Student: The binder covers a patch of helices and loops on an MTH865-like family protein, where acidic side chains sit among prolines and aromatic rings. It is an antibody Fv, numbered sequentially along each chain.

The target is: MSTEAELREEFITAFEDAEYPVTGQMDLVPALPKGPRTKFEAGGVSFSVMELASKLGSHADFPYEDVESLVDDIMDALREEDEI

The starting design is: VH: QVQLVQSGAEVKKPGSSVKVSCKASGGSFNFGMVSWVRQAPGQGLEYLGWIKSKRGTTKYNEKFKGRVTITADKSTSTAYMELSSLRSEDTAVYYCARDSFGLNLLEPLAYWGQGTMVTVSS VL: DVVMTQSPLSLPVTLGQPASISCRSSQSLLTKNGRTFLYWFQQRPGQSPRRLIYKGSNRASGVPDRFSGSGSGTDFTLKISRVEAEDVGVYYCMQFKKLPYTFGQGTKLEIK

Backbone model:
């Protein structure tokens, strides 16, 4: 499984318990087991939720109707920012 | 104040297409949804689909998938809805609508256009 | 699709009296976080719809406080404490939880 595939799976696991539709960042907080300090790690790459919000907040395009749409956008934003 | 101004009424023949425009002013066009809703004469409201104008992502009511195309032009703050293969039952007023924003949360269908009557007749 | 069922479909009301409109959804609109994806709209004769209530019970900007929304899960109510002449029109509930977003059939409010 590639680093991107591992990260995608981690994001899905973290956000699948969010309540959809997700209409803003505040809708995501209850899904995070460690809140803003939740971390995602694969293949030597690591991000906290705080780092993601700081780097990618302007890329968000709410609402998100399901976890796959949200995570697709997160992965696209990470690629655009050269983080992966 | 957000305002939505739609294109004028259209009379179309069965089998043709119609494209309705919705120009937004008084707010940011770069986030949230433009929704399209129709109302046949004397009938209720029916949701067609939306576009998120930031990246052009769309979703359609599956009932209309394949006949409805929703687009947006950020440079003019204008959304478009095109309905193809028109039938007489497509006769309706077509509305666009936009979200409101508060405390980083979107609430749908806050601001509505004036509506565009599309009449499909032989 | 989530089916939204309103009752009554026709509501004649005496001016100054209360009115109550019921809306039922075929699926729960309540999230684990206590949010309710249920919305109410008013359409006056010859006008576009106007959002009255968002998230079950919150009045939209400019909506008089005689309008209130309540309910949770699958059963919702729009109340008008004292009907005024400008309240004539058709009222719709809508769910915003699951695509396609769907409206109730509408309730026509008239002054008798």
């Amino acid at each position: 499984m590639s680093t991107e595939a591992e990260l995608r799976e981690e994001f899905i696991t973290a956000f699948e318990d969010a309540e959809y539709p997700v209409t803003g960042q505040m809708d995501l907080v209850p899904a995070l087991p460690k809140g803003p300090r939740t971390k995602f790690e694969a293949g030597g790459v690591s991000f906290s939720v705080m780092e993601l919000a700081s780097k990618l907040g302007s890329h968000a395009d709410f609402p998100y109707e399901d976890v796959e749409s949200l995570v697709d956008d997160i992965m696209d934003a990470l690629r655009e920012e050269d983080e992966i | 104040q957000v305002q939505l101004v739609q294109s004028g009424a259209e009379v179309k023949k069965p089998g043709s297409s119609v494209k309705v425009s919705c120009k937004a002013s008084g707010g940011s066009f770069n986030f949230g949804m433009v929704s399209w809703v129709r109302q046949a004469p004397g009938q209720g409201l029916e949701y067609l689909g939306w576009i998120k104008s930031k990246r052009g992502t769309t979703k359609y009511n599956e009932k209309f998938k394949g006949r409805v195309t929703i687009t947006a032009d950020k440079s003019t703050s204008t959304a478009y809805m095109e309905l193809s293969s028109l039938r007489s039952e497509d006769t309706a007023v077509y509305y666009c609508a936009r979200d409101s924003f508060g405390l980083n949360l979107l609430e749908p269908l806050a601001y509505w256009g004036q509506g565009t009557m599309v009449t499909v007749s032989s | 699709d989530v089916v939204m069922t309103q009752s009554p479909l026709s509501l004649p009301v005496t001016l100054g009296q209360p009115a109550s409109i019921s809306c039922r959804s075929s699926q729960s609109l309540l999230t684990k976080n206590g949010r309710t994806f249920l919305y109410w709209f008013q359409q006056r004769p010859g006008q576009s719809p106007r959002r009255l209530i968002y998230k079950g019970s919150n009045r939209a900007s400019g909506v008089p406080d005689r309008f209130s929304g309540s309910g949770s899960g699958t059963d919702f109510t729009l109340k008008i404490s004292r009907v005024e002449a400008e309240d004539v029109g058709v009222y719709y509930c809508m769910q915003f939880k699951k695509l396609p977003y769907t409206f109730g059939q509408g309730t026509k409010l008239e002054i008798k």

How should I read the comparisons?

Tutor: Every structure and binding outcome here is a computational estimate, with no measurement behind it. Each trial makes a swap in the incumbent, the best design so far, and the swap stays only if it comes out ahead. Binder residues carry VH or VL; unprefixed residues belong to the target.

Student: What happens with VH Arg55Tyr, in CDR-H2?

Tutor: It comes out behind in the prediction. The arginine forms salt bridges with Asp61 and Asp73, rests against His59 and hydrogen-bonds to its backbone. The tyrosine variant cannot be placed reliably on the target, so blaming the lost positive charge is only an inference.

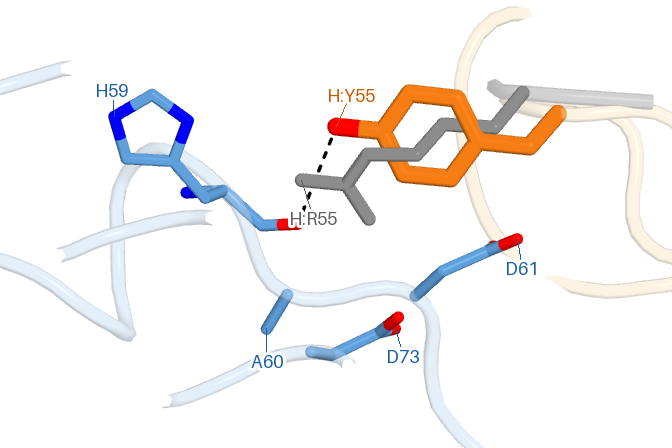
VH Arg55Tyr is shown with the old side chain gray, the new one orange, and target His59, Ala60, Asp61 and Asp73 blue. Dashes in these pictures mark polar contacts in a single prediction; some don't hold up in repeat predictions, and the text doesn't count them.

Student: And VL Arg35Asn, in CDR-L1?

Tutor: It is inferior to the starting design by the score. The arginine pairs with Asp27, a salt bridge that neutral asparagine cannot make. That may be the cost, though the modelled complex is too uncertain to show what the asparagine does.

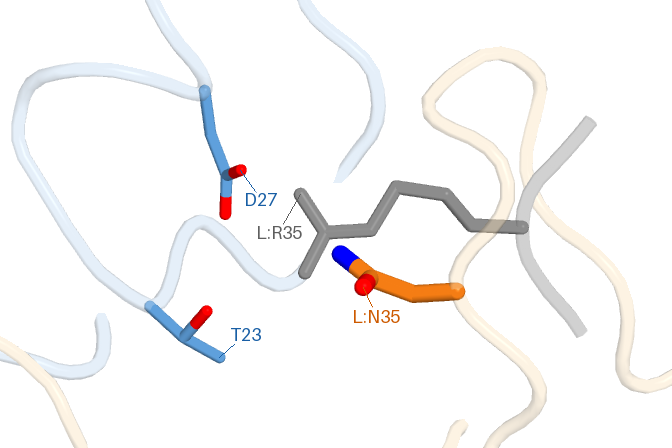
VL Arg35Asn is shown with target Thr23 and Asp27.

Student: How does VL Leu99His fare, in CDR-L3?

Tutor: It comes out ahead in the prediction and becomes the incumbent. Both side chains lie against Glu65, but polar histidine is plausibly a better neighbour for a carboxylate. VH Trp50 also gains a hydrogen bond to Glu65, while VL Asn33 loses touch with Pro30.

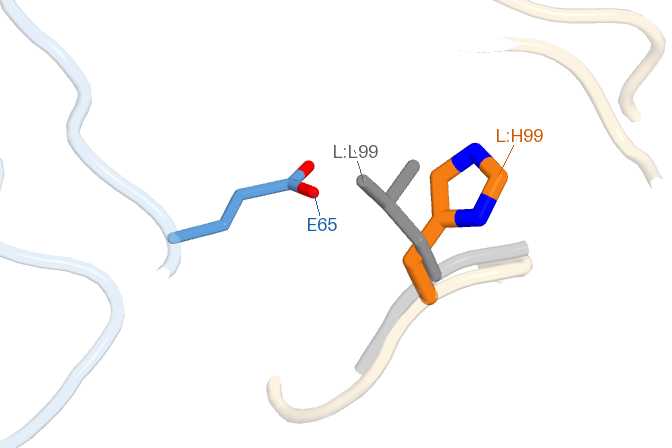
VL Leu99His appears beside target Glu65.

Student: What about VL Thr31Asp, in CDR-L1?

Tutor: This one is superior by the score and is kept alongside VL His99. Like threonine, aspartate touches Glu19, but it brings negative charges close together, which would normally be unfavorable. The benefit may be indirect: VL Arg35 gains hydrogen bonds to the backbone of Glu19 and Pro21, and VL Asn33 returns to Pro30. Perhaps aspartate helps arrange its own loop.

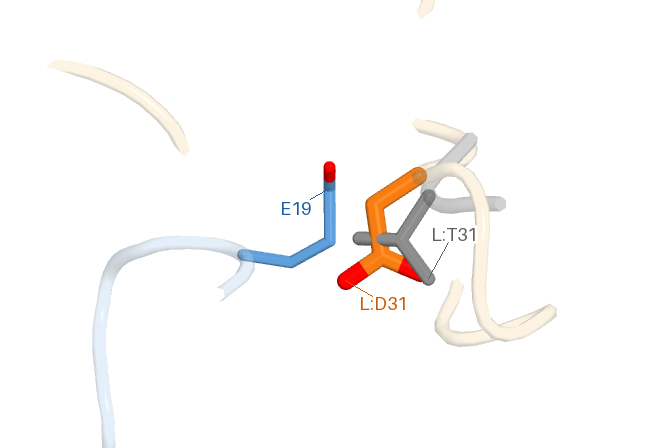
VL Thr31Asp appears beside target Glu19.

Student: What does VL Asp31Leu do there?

Tutor: It falls behind the incumbent in the prediction. Leucine still meets Glu19 and removes the repulsion, but the backbone bonds from VL Arg35 disappear, as does the contact between VL Asn33 and Pro30. The neighbours' contacts seem to outweigh the local charge mismatch.

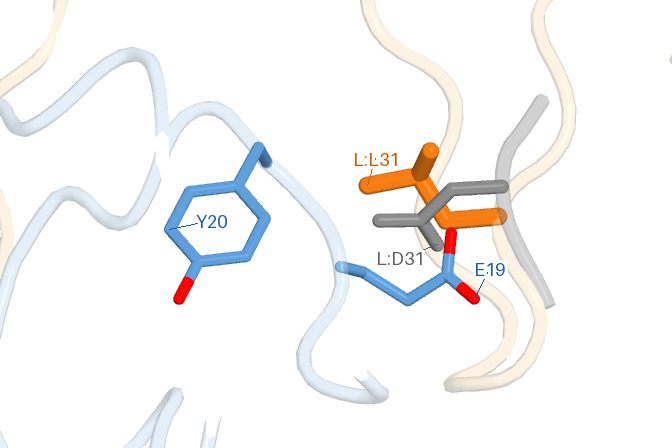
VL Asp31Leu is drawn with target Glu19 and Tyr20.

Student: And VL Asp31Asn?

Tutor: It too is inferior by the score, so aspartate stays. Asparagine, similar in shape but neutral, keeps the Glu19 contact, and VL Lys97 gains a salt bridge to Glu19 and a hydrogen bond to the Tyr20 backbone. However, the VL Lys32 backbone loses its bond to Glu19, and VL Arg35 again releases the target backbone. This suggests that aspartate's charge helps organize the loop.

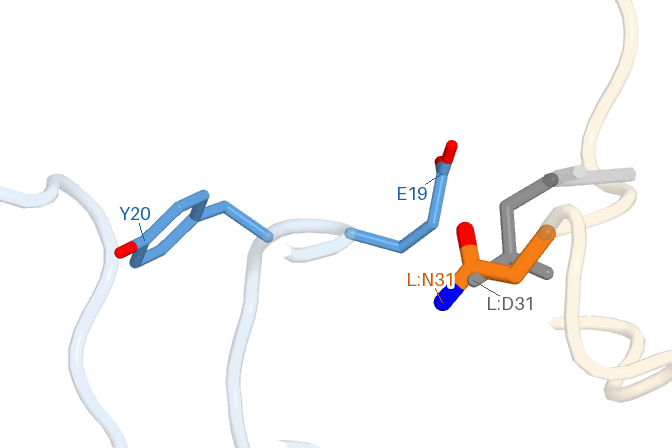
VL Asp31Asn is drawn with target Glu19 and Tyr20.

Student: What does VL Arg35Asn do in the current incumbent?

Tutor: It comes out far behind in the prediction. Arginine now joins its Asp27 salt bridge to hydrogen bonds with the Glu19 and Pro21 backbone, whereas asparagine only hydrogen-bonds to Asp27. VL Asn33 shifts from Pro30 to Glu19 and the Asp27 backbone, and VH Leu105 leaves Gly24. Spanning this site probably takes arginine's reach and its broad, charged tip.

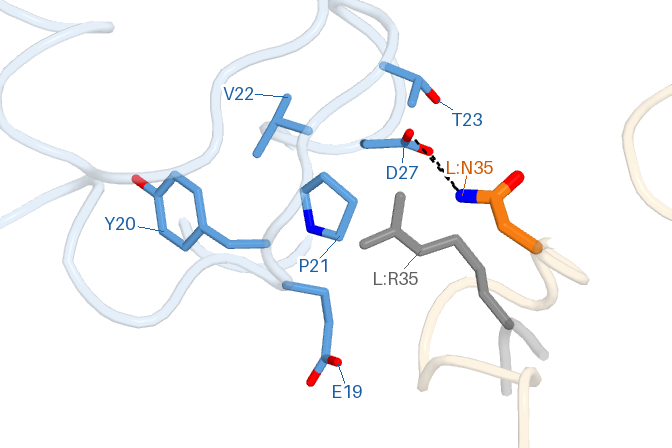
VL Arg35Asn is shown among target Glu19, Tyr20, Pro21, Val22, Thr23 and Asp27.

Student: How about VL Phe37Leu, also in CDR-L1?

Tutor: The two are about level by the score, so phenylalanine stays. Its ring rests on Pro21, while leucine only grazes Tyr20 and Pro21. VL Asn33 picks up contact with Glu19 as the VL Lys32 backbone loses its bond there. A smaller hydrophobic group seems tolerable.

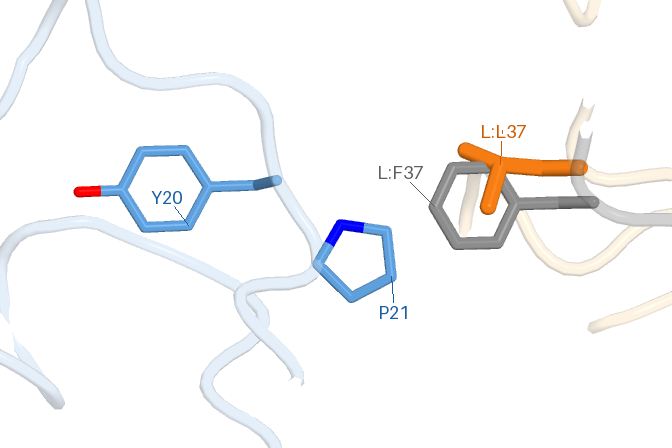
VL Phe37Leu appears with target Tyr20 and Pro21.

Student: What comes of VH Lys54Ser, in CDR-H2?

Tutor: The prediction puts it behind. Lysine lies along His59 and Asp61 and donates hydrogen bonds to the backbone of Ser58, His59 and Ala60. Serine reaches only Asp61, with which it hydrogen-bonds. New contacts elsewhere, including a salt bridge from VH Arg55 to Asp76, apparently cannot replace an ammonium group seated among backbone carbonyls.

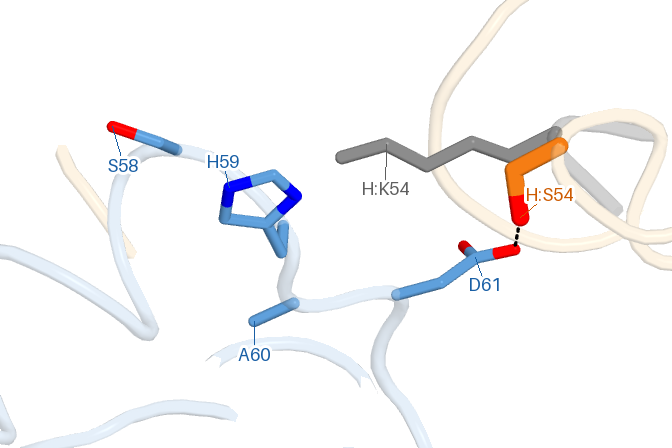
VH Lys54Ser is shown with target Ser58, His59, Ala60 and Asp61.

Student: And VL Phe96Ile, in CDR-L3?

Tutor: By the score, it is inferior. In the incumbent, phenylalanine just brushes Pro21, Thr23 and Pro63, and isoleucine makes no consistent contact. VH Arg55 gains a salt bridge to Asp61 and VL Asn33 touches Glu19, without rescuing it. The ring may fill useful space despite its light contact.

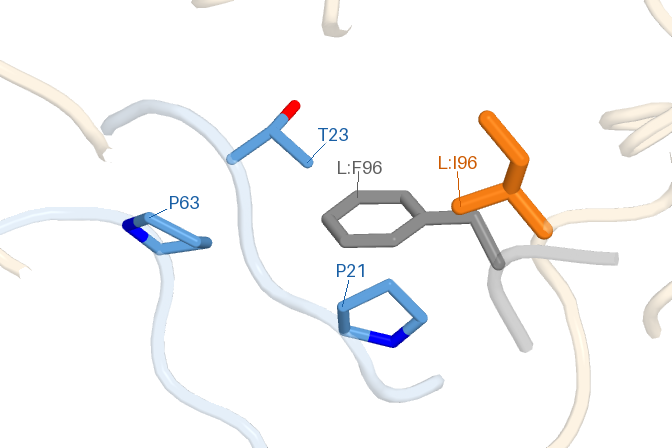
VL Phe96Ile is drawn with target Pro21, Thr23 and Pro63.

Student: Where does VH Arg55Lys land?

Tutor: It roughly ties in the prediction, and arginine is retained. Lysine gives up the His59 contacts but keeps the Asp73 salt bridge and adds another to Asp76, while VL Lys32 gains a bond to the Asp17 backbone. Either long, positive side chain seems to suit this acidic spot.

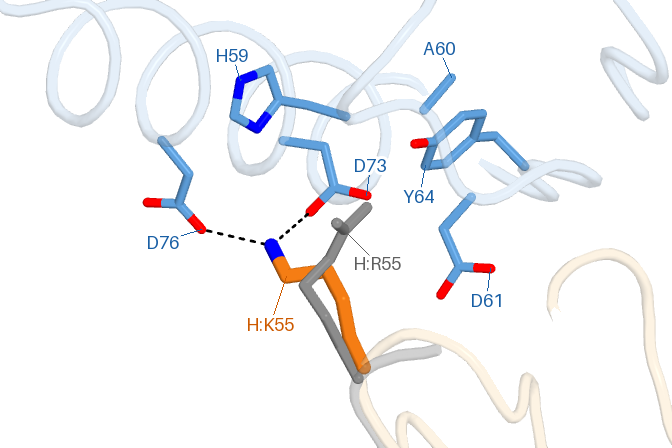
VH Arg55Lys appears among target His59, Ala60, Asp61, Tyr64, Asp73 and Asp76.

Student: What about VH Lys52Arg, in the same loop?

Tutor: That swap is inferior by the score. Arginine keeps lysine's hydrogen bonds to the Asp61 and Pro63 backbone, adds a salt bridge with Asp61, and spreads over Phe62, Pro63 and Tyr64. Those added contacts do not explain the setback. VH Lys54 loses its bond to the Ala60 backbone, so the larger group may disturb a neighbour.

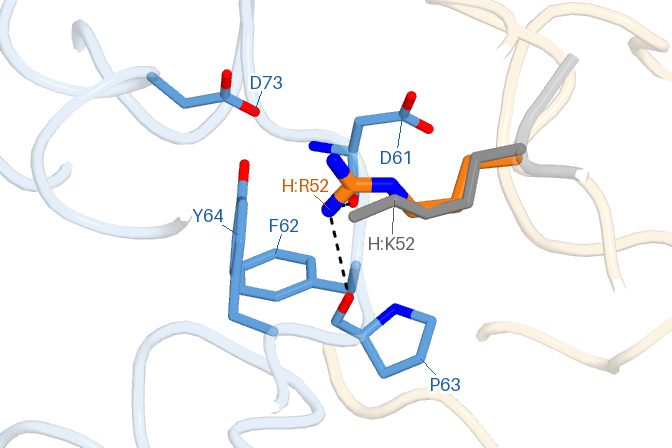
VH Lys52Arg is shown with target Asp61, Phe62, Pro63, Tyr64 and Asp73.

Student: How does VH Met33Leu compare, in CDR-H1?

Tutor: The prediction is essentially unchanged, and methionine stays. Either hydrophobic side chain sits against Pro63, which may be all this position requires. VH Lys52 gains contact with Pro63 and VH Arg55 a salt bridge to Asp61, with no clear benefit.

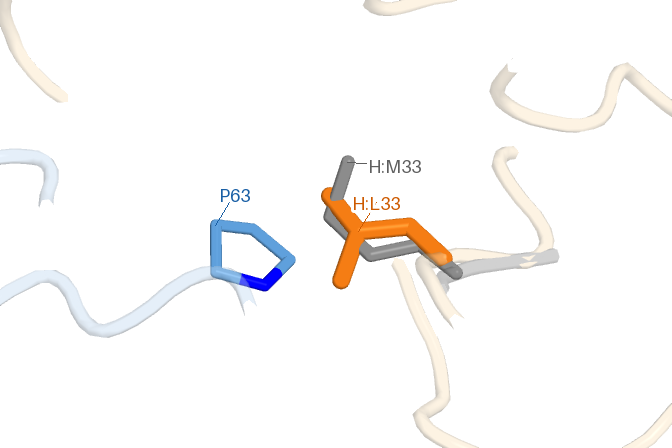
VH Met33Leu appears beside target Pro63.

Student: And VL Phe37Tyr?

Tutor: Tyrosine comes out behind in the prediction. The ring still covers Pro21, but VL Arg35 loses its bonds to the Glu19 and Pro21 backbone, and VH Lys54 no longer leans on His59, although some contacts form elsewhere. Since leucine is tolerated, the trouble may be the added hydroxyl unsettling VL Arg35.

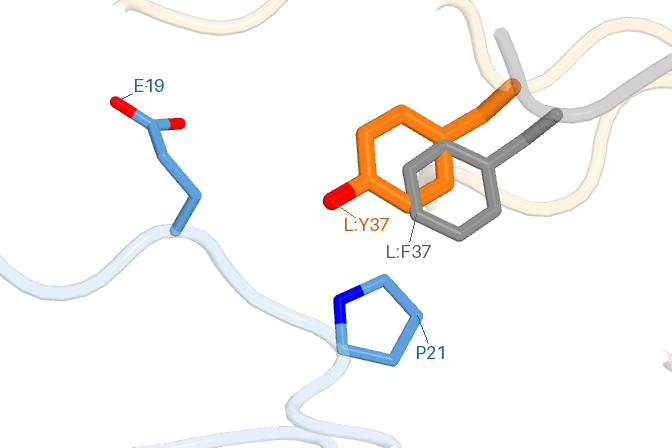
VL Phe37Tyr is drawn with target Glu19 and Pro21.

Student: What is the result of VH Lys52Thr?

Tutor: It is inferior to the incumbent by the score. Threonine hydrogen-bonds to Asp61, as the backbones of VH Lys54 and VH Arg55 now do. But lysine's bonds to the Asp61 and Pro63 backbone are gone, and so is the bond from VH Trp50 to Glu65. With arginine also behind, lysine's combination of reach and a compact charged tip seems to fit best.

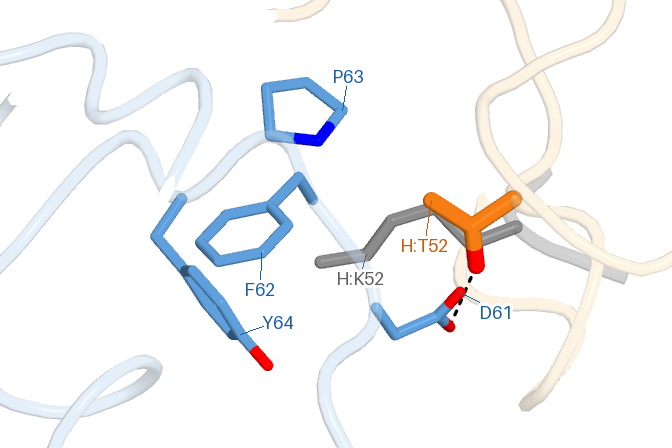
VH Lys52Thr is shown with target Asp61, Phe62, Pro63 and Tyr64.

Student: What happens with VH Gly32Leu, in CDR-H1?

Tutor: It ends up behind in the prediction. Glycine skims Asp61 and Phe62, while leucine finds no lasting contact, and the rest of the interface holds. The contacts explain little here; the loop may depend on glycine's small size or backbone freedom.

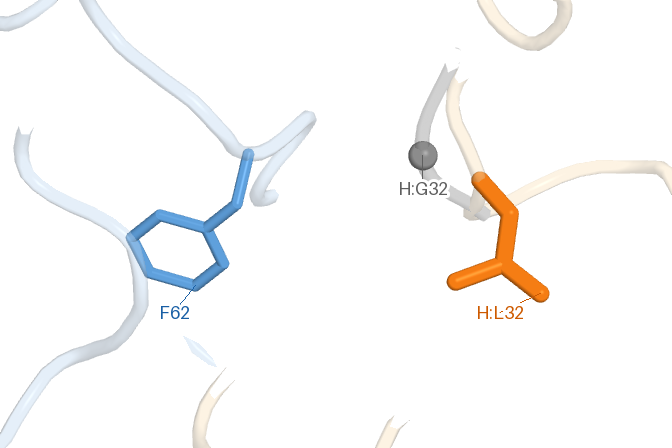
VH Gly32Leu appears with target Phe62.

Student: And VH Arg55Ala?

Tutor: Alanine is inferior by the score. It loses the Asp73 salt bridge and the His59 contacts without engaging anything else. VH Lys54 also loses its bonds to the Ser58 and Ala60 backbone, while the VH Gly32 backbone gains one to Asp61. Taken with tyrosine and lysine, this points to a need for a long, positive side chain, which may also steady its neighbour.

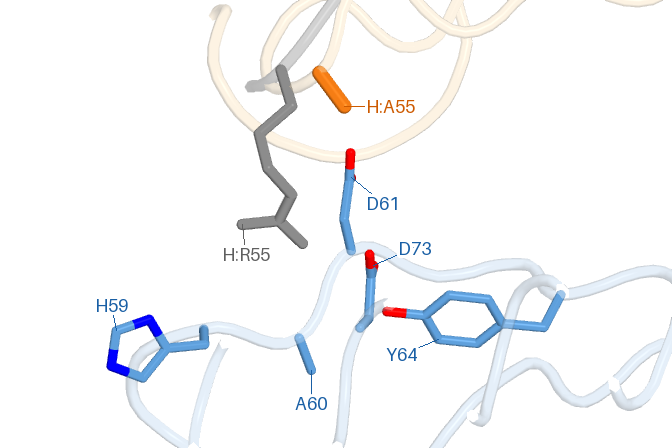
VH Arg55Ala is drawn among target His59, Ala60, Asp61, Tyr64 and Asp73.

Student: How does VH Leu105Ser fare, in CDR-H3?

Tutor: It comes out ahead in the prediction and joins the incumbent. Leucine lies against Gly24, whereas serine sits against Thr23. A small polar residue may suit this stretch of target loop better. VH Arg55 also gains a hydrogen bond to His59 and a salt bridge with Asp61, so the benefit need not be purely local.

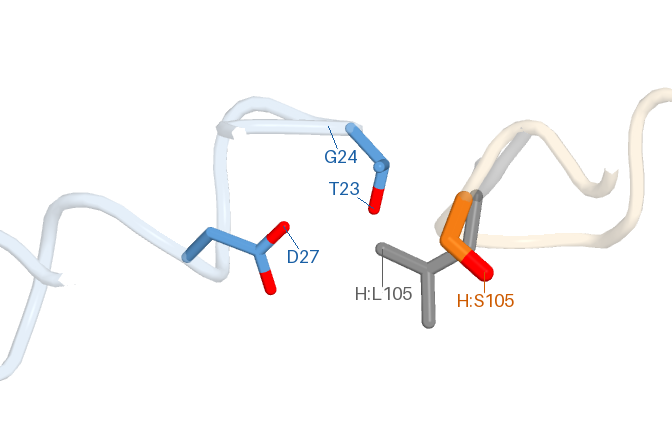
VH Leu105Ser is shown with target Thr23, Gly24 and Asp27.

Student: Which design is best overall?

Tutor: The one carrying VL Leu99His + VL Thr31Asp + VH Leu105Ser. It is far superior to the start by the score, and its interface is predicted with moderate confidence.

Its sequence is: VH: QVQLVQSGAEVKKPGSSVKVSCKASGGSFNFGMVSWVRQAPGQGLEYLGWIKSKRGTTKYNEKFKGRVTITADKSTSTAYMELSSLRSEDTAVYYCARDSFGLNSLEPLAYWGQGTMVTVSS VL: DVVMTQSPLSLPVTLGQPASISCRSSQSLLDKNGRTFLYWFQQRPGQSPRRLIYKGSNRASGVPDRFSGSGSGTDFTLKISRVEAEDVGVYYCMQFKKHPYTFGQGTKLEIK

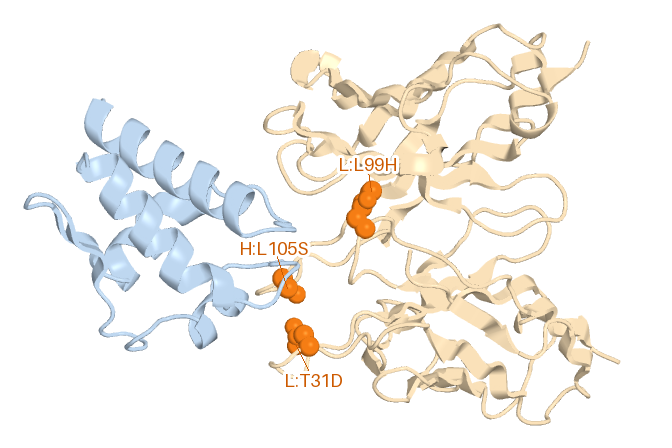
The whole final complex shows the target pale blue, the binder pale orange, and the side chains that differ from the start as orange spheres.

Student: So what does this target want from a binder?

Tutor: The predictions favor long, positive side chains that reach its carboxylates and backbone carbonyls. In CDR-H2, that means VH Lys52 and VH Lys54 along the backbone from Ser58 to Pro63, with arginine or lysine at VH 55 facing Asp73. In CDR-L1, it means VL Arg35 linking Asp27 to the Glu19 and Pro21 backbone, apparently supported by VL Asp31.

Around the prolines, they favor nonpolar groups: methionine or leucine at VH 33, phenylalanine or leucine at VL 37, and phenylalanine at VL 96. Polar residues are preferred to leucine at VL 99, with histidine near Glu65, and at VH 105, with serine by Thr23. In the final model, VH Leu106 also bonds backbone to backbone with Thr23 and covers Phe62 and Pro63, while VH Trp50, VH Lys59 and VL Tyr101 engage Glu65, though no swap tests these positions.

The predictions argue against trading the basic anchors for neutral residues, enlarging VH Lys52 or VH Gly32, or adding a hydroxyl to VL Phe37. They tend to favor designs that preserve the hydrogen bonds to the target's backbone, even over variants that gain a salt bridge.